# Mutating an antibody Fv against an SDR family oxidoreductase

The target is an SDR family NAD(P)-dependent oxidoreductase from *Flavobacterium*, possibly one domain of it.

Target sequence: MEKNTINTILITGGAGFIGSNLCEYFLSKGNKVVCLDNFATGHRHNLKDFIDHPNFLLIEGDIRNPADCEKAVQ

Starting antibody Fv, heavy chain (HC) then light chain (LC), each numbered sequentially: VH: EVQLVESGGGLVQPGGSLRLSCAASGFSLSYSQIHWVRQSPGKGLEWVARIRILNDIKRYADSVKGRFTISADTSKNTAYLQMNSLRAEDTAIYYCSRPDWTGSGLEVYWGQGTLVTVSS VL: DIQMTQSPILLSASVGDRVTITCRASQDVGYNLAWYQQRTNGSPRLLIYSANNLASGVPSRFSGSRSGTDFTLTISSLQPEDIADYYCQQRYSKLLTFGAGTKVEIK

The two are predicted to dock like this:
């Protein structure tokens, strides 16, 4: 099995249907995943299976808010 | 330079309490996850608790749940482990640890440890 | 709660030997497995993260691999400074359990 570079992955809208499946996929591969979601269309239940994953960071915020974006890229 | 320094260990009777401190320097706790890991004399590592400070998410090993409380004070850049209802099996060196995802991958920083002895 | 079964408990080998330490997770953890080294009277040191990624500053004689829920740490040519205790840790669940440890010594 080939070793690949492991990255921090930012997923905006990560609490949506598609976004949450992406979060789970990248987490299973050993990446750090940052989910930025304002929960306008996303749902907390979509995150339930990995919310406690040590490499998962949820930032409840809006991509239009510079402060939330700064948290996400930390 | 990133440093973690534990303090607050000592000798305590069963049923007693202690508060451990993990003083951080060289980075901000606000965006960090801090772990406590303990090691009984002559034994292996046991994960105890963690806190993700940004979200105030706290998790505990079953062996300490209900007795230990992890917390942080970002103004002092210090994490804490409040240990209540101490038992003999809690005797251990307690380490604090910080995983840090960088551009070159994961790094994990550790303190030097602080000894807690629970004995009558 | 995810149990990590680590073997062997004790490994005696000669300098230059290839040594292998294994961990089995009680359930799927993906690639979320780390290996640590701890020398006598020292704090733990990260060797391998995400199953097969070498941590910064760790000699290239160390490597990790995954096959399903089975994980392996390999030291390709044991050196005297590799005398230590070694631990795996799953980093998948909310509880980050360690294996029981492997003591590596020179025979």
């Amino acid at each position: 099995m080939e070793k690949n570079t492991i990255n921090t992955i930012l997923i905006t809208g990560g609490a949506g249907f598609i976004g949450s499946n992406l979060c789970e996929y990248f987490l299973s591969k050993g990446n750090k995943v940052v989910c930025l979601d304002n929960f306008a269309t996303g749902h907390r239940h979509n995150l339930k299976d990995f919310i406690d994953h040590p490499n998962f960071l949820l930032i409840e915020g809006d991509i239009r808010n510079p402060a939330d974006c700064e948290k996400a890229v930390q | 330079e990133v440093q973690l320094v534990e303090s607050g260990g000592g000798l305590v009777q069963p049923g007693g309490s202690l508060r451990l401190s993990c003083a951080a320097s060289g980075f901000s706790l606000s965006y960090s996850q801090i772990h406590w890991v303990r090691q009984s004399p002559g034994k292996g590592l046991e994960w105890v608790a963690r806190i993700r400070i940004l979200n105030d998410i706290k998790r505990y090993a079953d062996s300490v749940k209900g007795r230990f409380t992890i917390s942080a004070d970002t103004s002092k850049n210090t994490a804490y482990l409040q240990m209540n209802s101490l038992r003999a099996e809690d005797t251990a060196i307690y380490y604090c640890s910080r995983p840090d995802w960088t551009g070159s991958g994961l790094e994990v920083y550790w303190g030097q440890g602080t000894l807690v002895t629970v004995s009558s | 709660d995810i149990q990590m079964t680590q073997s062997p408990i004790l490994l005696s080998a000669s300098v230059g030997d290839r040594v292998t330490i294994t961990c089995r997770a009680s359930q799927d953890v993906g690639y979320n497995l780390a290996w640590y080294q701890q020398r006598t009277n020292g704090s733990p040191r990260l060797l391998i993260y995400s199953a097969n990624n070498l941590a910064s500053g760790v000699p290239s004689r160390f490597s990790g691999s995954r096959s399903g829920t089975d994980f392996t740490l390999t030291i390709s040519s044991l050196q005297p400074e590799d005398i230590a205790d070694y631990y795996c840790q799953q980093r998948y669940s909310k509880l980050l359990t360690f294996g029981a440890g492997t003591k590596v010594e020179i025979k």

Structures and binding outcomes alike are computed predictions about the interface; no experiment stands behind them.

## LC Asn52 to Asp with LC Tyr92 to Arg

This mutant changes two LC residues. In the starting design, Asn52 in CDR-L2 only grazes target Lys3, while Tyr92 in CDR-L3 rests against target His53.

Predicted affinity (LC Asn52 to Asp, Tyr92 to Arg): improvement over the baseline, here the starting design. Asp52 still grazes Lys3 and Arg92 still rests against His53. One plausible reason is charge, since an acidic Asp suits a basic Lys better than a neutral Asn does. The pair is not separated, so neither mutation earns the credit alone. Both are carried forward.

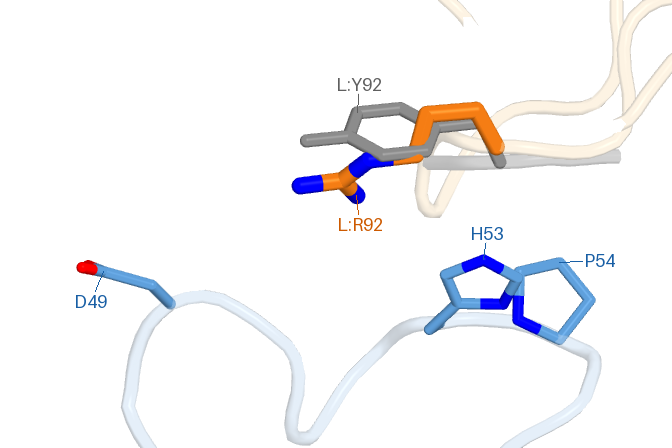
Close-up of LC Tyr92 to Arg near target Asp49, His53 and Pro54, with the old side chain in gray, the new one in orange and the target's residues in blue. Each close-up shows one of several predicted models, with close polar atoms joined by dashes; only those that persist from model to model count as bonds in the text.

## HC Leu54 to Glu, HC Gly103 to Pro and LC Arg91 to Met

HC Leu54 in CDR-H2 lies against target Leu57. HC Gly103 in CDR-H3 has no steady contact, and LC Arg91 in CDR-L3 lightly brushes target His53 and Pro54.

Bearing these three substitutions, the binder is predicted to bind the target less strongly than the baseline, which therefore stands. Yet Glu54 still meets Leu57, Pro103 still has no steady partner, and Met91 still brushes the same two residues. The contacts do not explain the decline.

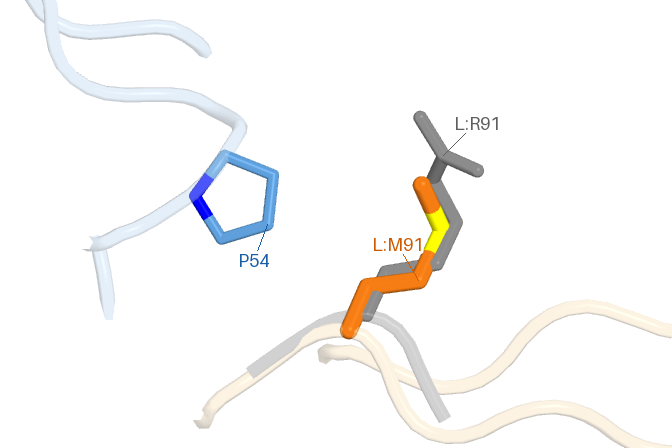
Close-up of LC Arg91 to Met beside target Pro54.

## LC Gly30 to Asn, LC Arg91 to Met and LC Lys94 to Ala

All three mutations are in LC. Gly30 in CDR-L1 makes slight contact with target Ser28, Arg91 brushes target His53 and Pro54, and Lys94 in CDR-L3 sits against target Asp52.

The prediction for this binder is that the three mutations together make it bind the target better. Asn30 now rests on Ser28, Met91 settles on Pro54, and Ala94 keeps its contact with Asp52. HC Trp101 and LC Asn32 both lose contacts with target Asn55, so the gain is not uniform. Nonpolar Met probably suits Pro54 better than charged Arg does, but the mutations are not tested apart. All three join the baseline.

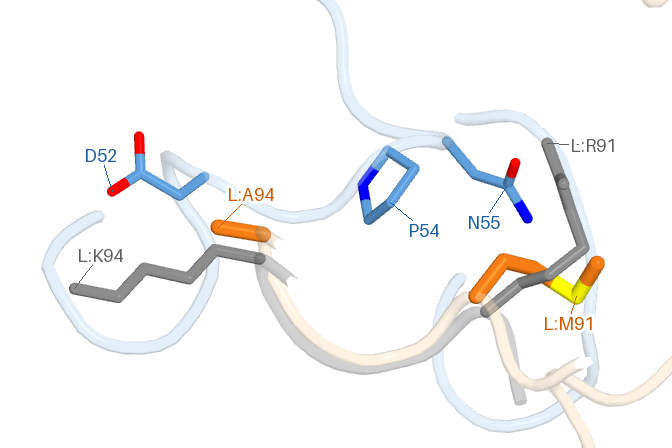
Close-up of LC Arg91 to Met and LC Lys94 to Ala, with target Asp52, Pro54 and Asn55.

## HC Gln33 to Leu, LC Ser50 to Gln and LC Ser93 to Phe

HC Gln33 in CDR-H1 hydrogen-bonds the backbone of target Pro54. LC Ser50 in CDR-L2 touches target Ile6 and Gly30 and hydrogen-bonds the Gly30 backbone. LC Ser93 in CDR-L3 skims target Asp52 and Pro54.

The modelled effect of these mutations on target engagement is a large reduction relative to the baseline, which is kept. The model cannot place this mutant reliably, so its new contacts are unknown. A likely contributor is Leu33, whose nonpolar side chain cannot replace Gln33's hydrogen bond.

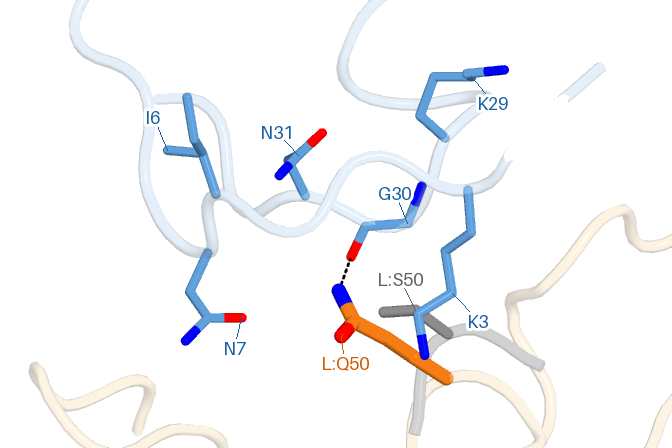
Close-up of LC Ser50 to Gln around target Lys3, Ile6, Asn7, Lys29, Gly30 and Asn31.

## HC Leu54 to Glu with LC Asn53 to Met

In the baseline, HC Leu54 lies against target Leu57 and Ile59, and LC Asn53 in CDR-L2 lies against target Ile6.

Predicted affinity (HC Leu54 to Glu, LC Asn53 to Met): a steep decline from the baseline, which does not change. No trustworthy placement is available, so the contacts cannot show which mutation does the damage. The longer Met may fit poorly where the more compact Asn sat, but that is only a conjecture.

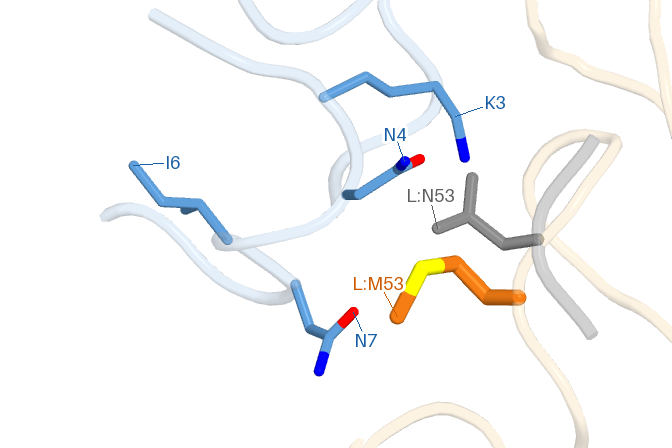
Close-up of LC Asn53 to Met near target Lys3, Asn4, Ile6 and Asn7.

## HC Leu54 to Glu with LC Arg92 to Asn

Glu54 returns with a different partner. HC Leu54 touches target Leu57 and Ile59; LC Arg92 hydrogen-bonds the backbone of target Asp49 and rests on His53.

Bearing this pair, the binder is predicted to bind the target with about the same strength, and the baseline is retained. Glu54 keeps Leu57 but gives up Ile59, while Asn92 only grazes His53 and Pro54. These lost contacts apparently cost little overall. Glu54 is therefore tolerable in at least this setting, which casts more suspicion on Met53 in the previous mutant without proving its guilt.

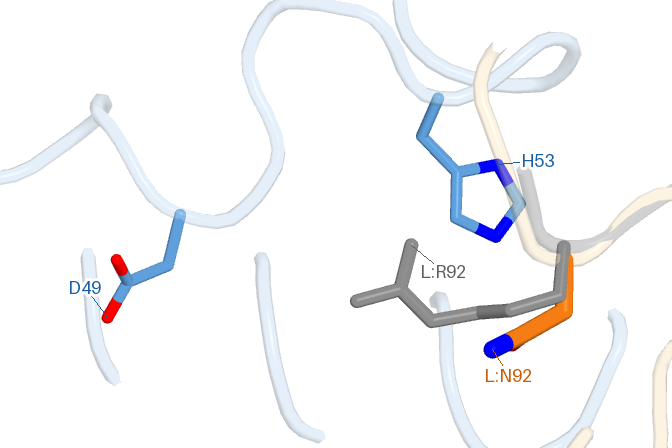
Close-up of LC Arg92 to Asn with target Asp49 and His53.

## HC Gly105 to Ser with LC Tyr31 to Val

HC Gly105 in CDR-H3 slightly touches target Ile6. LC Tyr31 in CDR-L1 does more: it shares a backbone-to-backbone hydrogen bond with target Ser28 and covers Ser28 and Lys29.

The prediction for this binder is that the two mutations make it bind the target much worse, and neither is kept. The mutant has no dependable pose. The smaller Val lacks Tyr's aromatic ring and probably covers Ser28 and Lys29 less well, although Ser105 may contribute too.

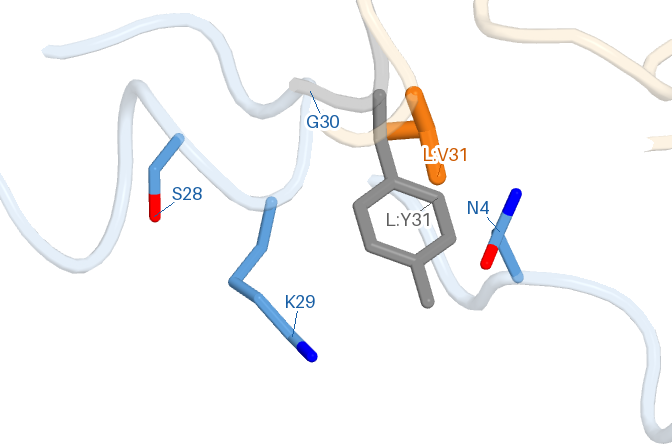
Close-up of LC Tyr31 to Val near target Asn4, Ser28, Lys29 and Gly30.

## HC Gly105 to Leu, LC Tyr31 to Asp and LC Ser93 to Ile

The same HC Gly105 and LC Tyr31 change again, to different residues, losing the contacts just described as their starting point. LC Ser93, which skims target Asp52 and Pro54, changes with them.

The modelled effect on target engagement is again a large reduction relative to the baseline, which stays in place. Here too the placement is unreliable. Asp31 might have been expected to attract basic Lys29, but any such attraction does not rescue the mutant. The missing aromatic ring remains a reasonable suspect, alongside the two companion mutations.

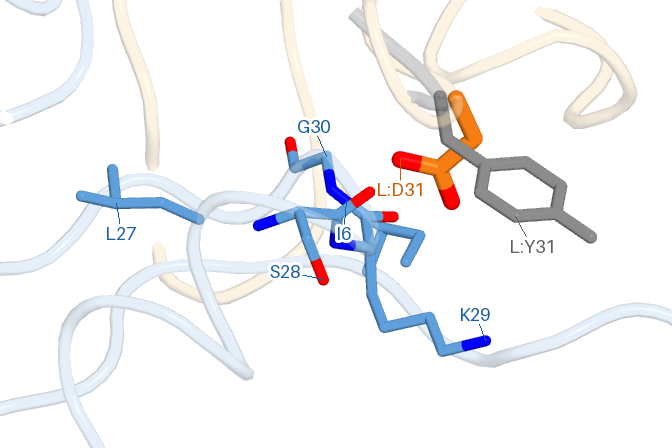
Close-up of LC Tyr31 to Asp, laid onto the earlier design's pose, with target Ile6, Leu27, Ser28, Lys29 and Gly30.

## HC Thr102 to Val, HC Ser104 to Phe and LC Ser93 to Asp

In CDR-H3, HC Thr102 slightly touches target Asn7, and HC Ser104 has no steady contact. LC Ser93 skims target Asp52 and Pro54.

Predicted affinity (HC Thr102 to Val, Ser104 to Phe; LC Ser93 to Asp): a large decline from the baseline, which remains. Val102 loses Asn7, Phe104 grazes Ile6 and Asn7, and Asp93 keeps only a faint contact with Pro54. HC Arg52 trades its hydrogen bond to the Pro54 backbone for others to the backbones of Ile51, His53 and Phe56. Repulsion between acidic Asp93 and target Asp52 may contribute.

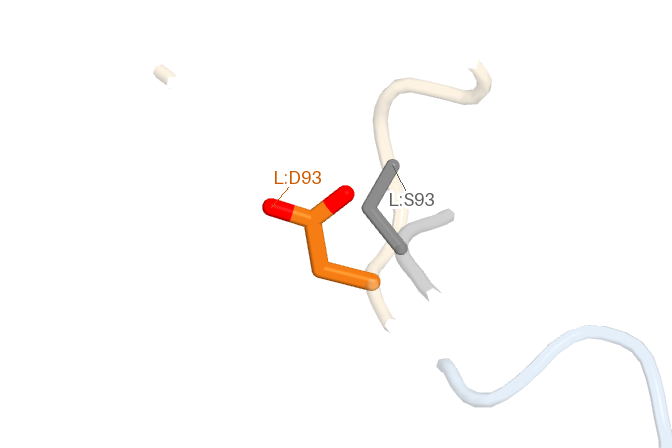
Close-up of LC Ser93 to Asp, with no target residue close enough to be drawn.

## HC Arg52 to Gly, LC Asn30 to Gly and LC Met91 to Tyr

HC Arg52 in CDR-H2 hydrogen-bonds the backbone of target Pro54 and touches Leu57, but its positive charge lies near that of target Lys32. LC Asn30 rests on Ser28 and LC Met91 on Pro54.

Bearing these substitutions, the binder is predicted to bind the target far less strongly, so the baseline is unchanged. Gly52 has no steady contact, Gly30 only grazes Ser28, and Tyr91 moves to Asn55. The likeliest loss is at position 52, where Gly has no side chain to restore Arg's hydrogen bond.

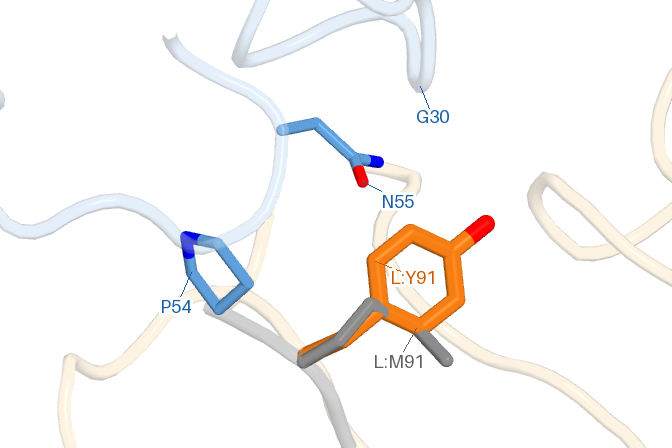
Close-up of LC Met91 to Tyr with target Gly30, Pro54 and Asn55.

## HC Arg52 to Val, HC Gly105 to Asn and LC Met91 to Thr

HC Arg52 again starts from its bond to the Pro54 backbone and its contact with Leu57. HC Gly105 slightly touches Ile6, and LC Met91 rests on Pro54.

The prediction for this binder is that the three mutations make it bind the target worse, so none is adopted. Val52 only skims Leu57, Asn105 has no steady contact, and Thr91 just grazes His53 and Pro54. HC Gly103 gains backbone hydrogen bonding with target Thr8, evidently not enough to compensate. Nonpolar Val cannot replace Arg52's side-chain hydrogen bond, a likely part of the cost.

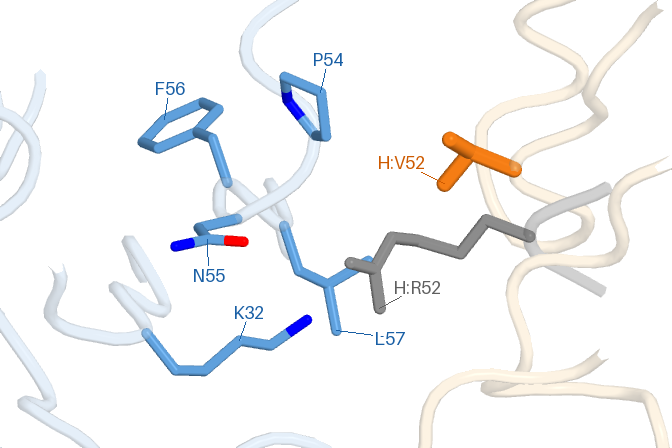
Close-up of HC Arg52 to Val near target Lys32, Pro54, Asn55, Phe56 and Leu57.

## LC Asn30 to Ala, LC Tyr31 to Leu and LC Met91 to Tyr

Three LC contacts are at stake: Asn30 on target Ser28, Tyr31 on Ser28 and Lys29, and Met91 on Pro54.

The modelled effect on target engagement is a severe reduction relative to the baseline, which is kept. No reliable pose shows where the new side chains go. Leu31 is nonpolar and fairly bulky but not aromatic, so bulk alone may not replace Tyr. The other two mutations could share the blame.

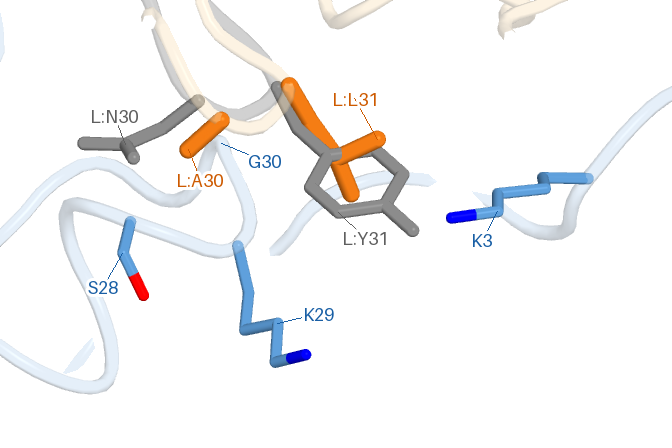
Close-up of LC Tyr31 to Leu and LC Asn30 to Ala around target Lys3, Ser28, Lys29 and Gly30.

## LC Tyr49 to Leu with LC Met91 to Phe

LC Tyr49, a framework residue, lies against target Ile6; LC Met91 lies against Pro54.

Predicted affinity (LC Tyr49 to Leu, Met91 to Phe): a large decline from the baseline, which holds. Leu49 keeps Ile6, but Phe91 leaves Pro54 for His53 and Asn55, and HC Trp101 loses Ile6. Phe91 is probably too bulky to sit on Pro54 as Met does, though the role of Leu49 is not isolated.

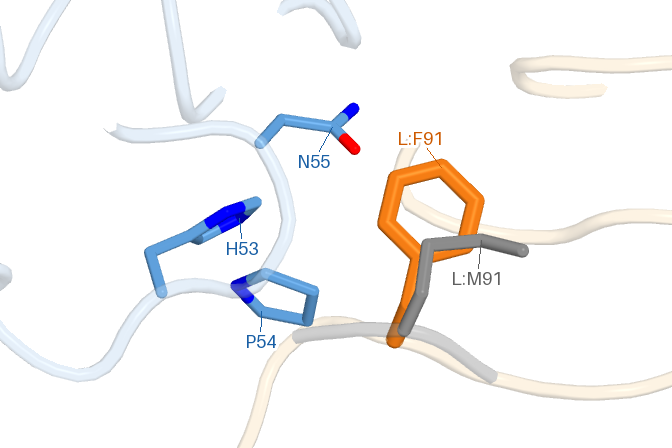
Close-up of LC Met91 to Phe with target His53, Pro54 and Asn55.

## HC Gly103 to Pro, LC Arg92 to Asn and LC Ala94 to Lys

The backbone of HC Gly103 hydrogen-bonds target Asn7. LC Arg92 bonds the Asp49 backbone and rests on His53, and LC Ala94 touches Asp52.

Bearing these substitutions, the binder is predicted to bind the target less strongly, and the baseline persists. Pro103 merely grazes Asn7, Asn92 grazes His53 and Pro54, and Lys94 still touches Asp52. LC Asn32 gains a hydrogen bond to Asn55, while LC Tyr31 loses Ser28. Because Asn92 was tolerated beside Glu54, Pro103 and Lys94 draw more suspicion, but the contacts do not settle it.

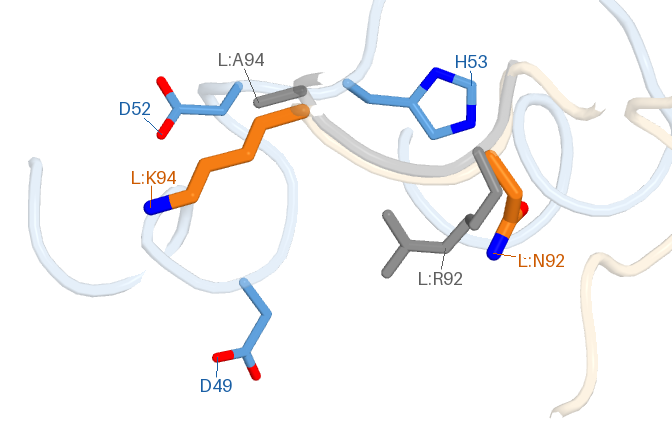
Close-up of LC Arg92 to Asn and LC Ala94 to Lys near target Asp49, Asp52 and His53.

## HC Gln33 to Ile, HC Leu54 to Gln and LC Arg92 to His

HC Gln33 hydrogen-bonds the Pro54 backbone, HC Leu54 touches Leu57 and Ile59, and LC Arg92 bonds the Asp49 backbone and rests on His53.

The prediction for this binder is that the mutations make it bind the target much worse, and the baseline is not replaced. Its pose is too uncertain to read. Like Leu before it, Ile33 has no polar group to restore Gln33's hydrogen bond, a plausible but unisolated cause.

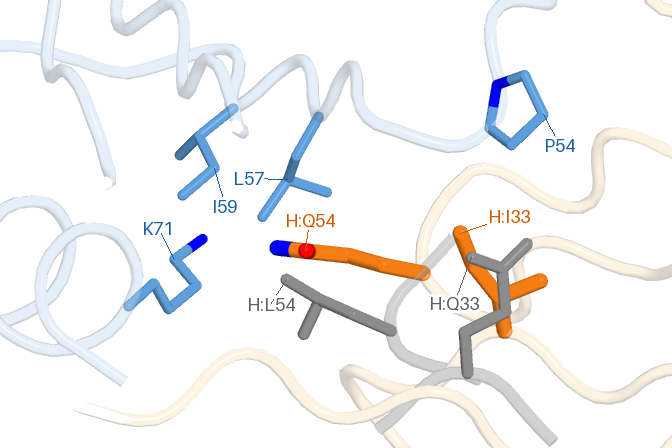
Close-up of HC Leu54 to Gln and HC Gln33 to Ile with target Pro54, Leu57, Ile59 and Lys71.

## LC Asn30 to Met, LC Tyr49 to Lys and LC Ala94 to Asp

LC Asn30 rests on target Ser28, LC Tyr49 on Ile6 and LC Ala94 on Asp52.

The modelled effect on target engagement is a large reduction relative to the baseline, which continues. Met30 keeps Ser28, but Lys49 loses steady contact and LC Ser50 loses its hydrogen bond to Gly30. Asp94 sits against Asp52, where two negative charges probably repel.

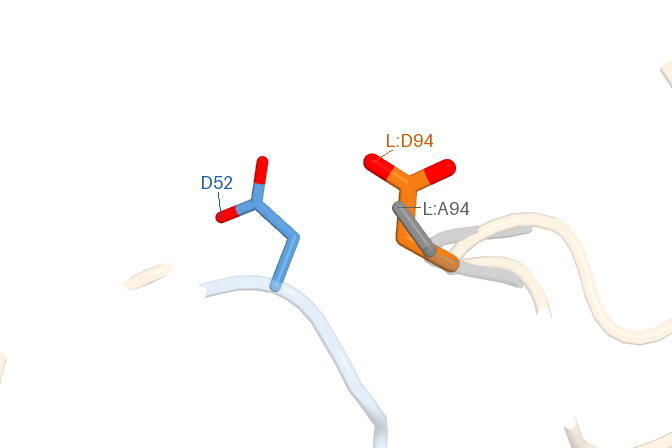
Close-up of LC Ala94 to Asp facing target Asp52.

## HC Tyr31 to Phe, LC Tyr31 to Gln and LC Ser50 to Asn

HC Tyr31 in CDR-H1 lies on target Lys71 and Gln74. LC Tyr31 covers Ser28 and Lys29, and LC Ser50 touches Ile6 and Gly30 and bonds the Gly30 backbone.

Predicted affinity (HC Tyr31 to Phe; LC Tyr31 to Gln, Ser50 to Asn): a steep decline from the baseline, which survives. The placement is unreliable. LC Gln31 is polar but has no aromatic ring, which may again matter; the other mutations remain possible causes.

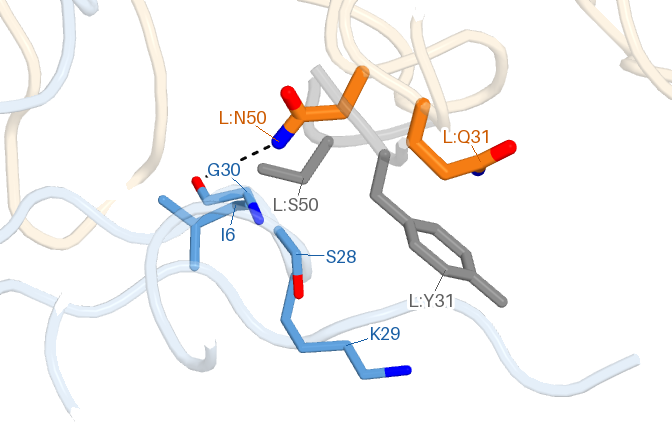
Close-up of LC Ser50 to Asn and LC Tyr31 to Gln with target Ile6, Ser28, Lys29 and Gly30.

## HC Arg50 to Trp, HC Arg52 to Gln and HC Leu54 to Glu

All three mutations fall in CDR-H2. Arg50 hydrogen-bonds the backbone of target Asp52 and touches Pro54. Arg52 bonds the Pro54 backbone and touches Leu57 while lying near like-charged Lys32. Leu54 touches Leu57 and Ile59.

Bearing these substitutions, the binder is predicted to bind the target more strongly, and all three are carried forward. Trp50 lies on Asp52 and Pro54, Gln52 bonds the Phe56 backbone and keeps Leu57, and Glu54 keeps Leu57. LC Arg92 loses its contacts with Asp49 and His53. Neutral Gln52 probably helps by removing the like charge near Lys32 while still hydrogen-bonding, but the trio is not separated.

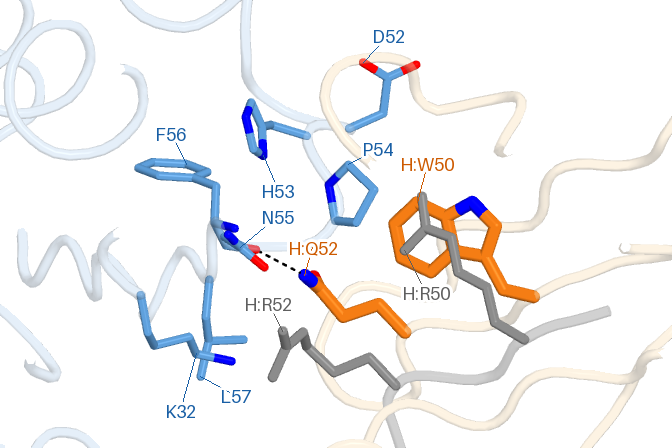
Close-up of HC Arg52 to Gln and HC Arg50 to Trp near target Lys32, Asp52, His53, Pro54, Asn55, Phe56 and Leu57.

## The final design

This last mutant is the overall best, predicted to bind far more strongly than the starting design, with moderate confidence in its interface.

Final sequence: VH: EVQLVESGGGLVQPGGSLRLSCAASGFSLSYSQIHWVRQSPGKGLEWVAWIQIENDIKRYADSVKGRFTISADTSKNTAYLQMNSLRAEDTAIYYCSRPDWTGSGLEVYWGQGTLVTVSS VL: DIQMTQSPILLSASVGDRVTITCRASQDVNYNLAWYQQRTNGSPRLLIYSADNLASGVPSRFSGSRSGTDFTLTISSLQPEDIADYYCQQMRSALLTFGAGTKVEIK

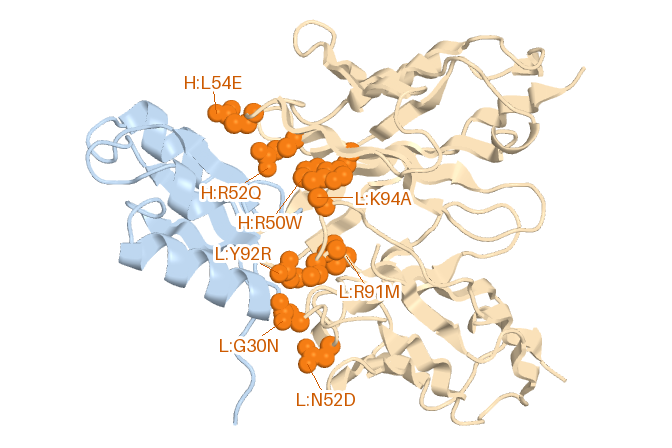
The whole final complex, with the target in pale blue, the binder in pale orange and the side chains that differ from the start as orange spheres.

## What this target wants from a binder

The predictions favor an aromatic Tyr at LC 31, over target Ser28 and Lys29: Val, Asp, Leu and Gln all appear in much weaker mutants, though never alone. They favor Gln at HC 33, where a polar side chain reaches the Pro54 backbone; Leu and Ile both accompany large losses.

At HC 52, the side chain should hydrogen-bond the target's backbone, ideally without adding positive charge near Lys32. Gln does this in the final design, whereas Gly and Val appear in losing mutants. Beside it, Trp50 offers a broad aromatic surface to Asp52 and Pro54. HC 54 is more permissive: Glu appears in weaker, equal and stronger mutants, so its company matters.

On LC, Met91 suits Pro54 in the final design, though it also appears in one early losing mutant. Tyr, Phe and Thr there all accompany losses. Small, neutral Ala94 is a sensible choice beside Asp52, and extra acid at LC 93 or 94 is best avoided. Keeping Ser50, Asn53 and Tyr49 on LC, and Gly103 and Gly105 on HC, is also favored, but more cautiously, because every replacement there was tested alongside other mutations.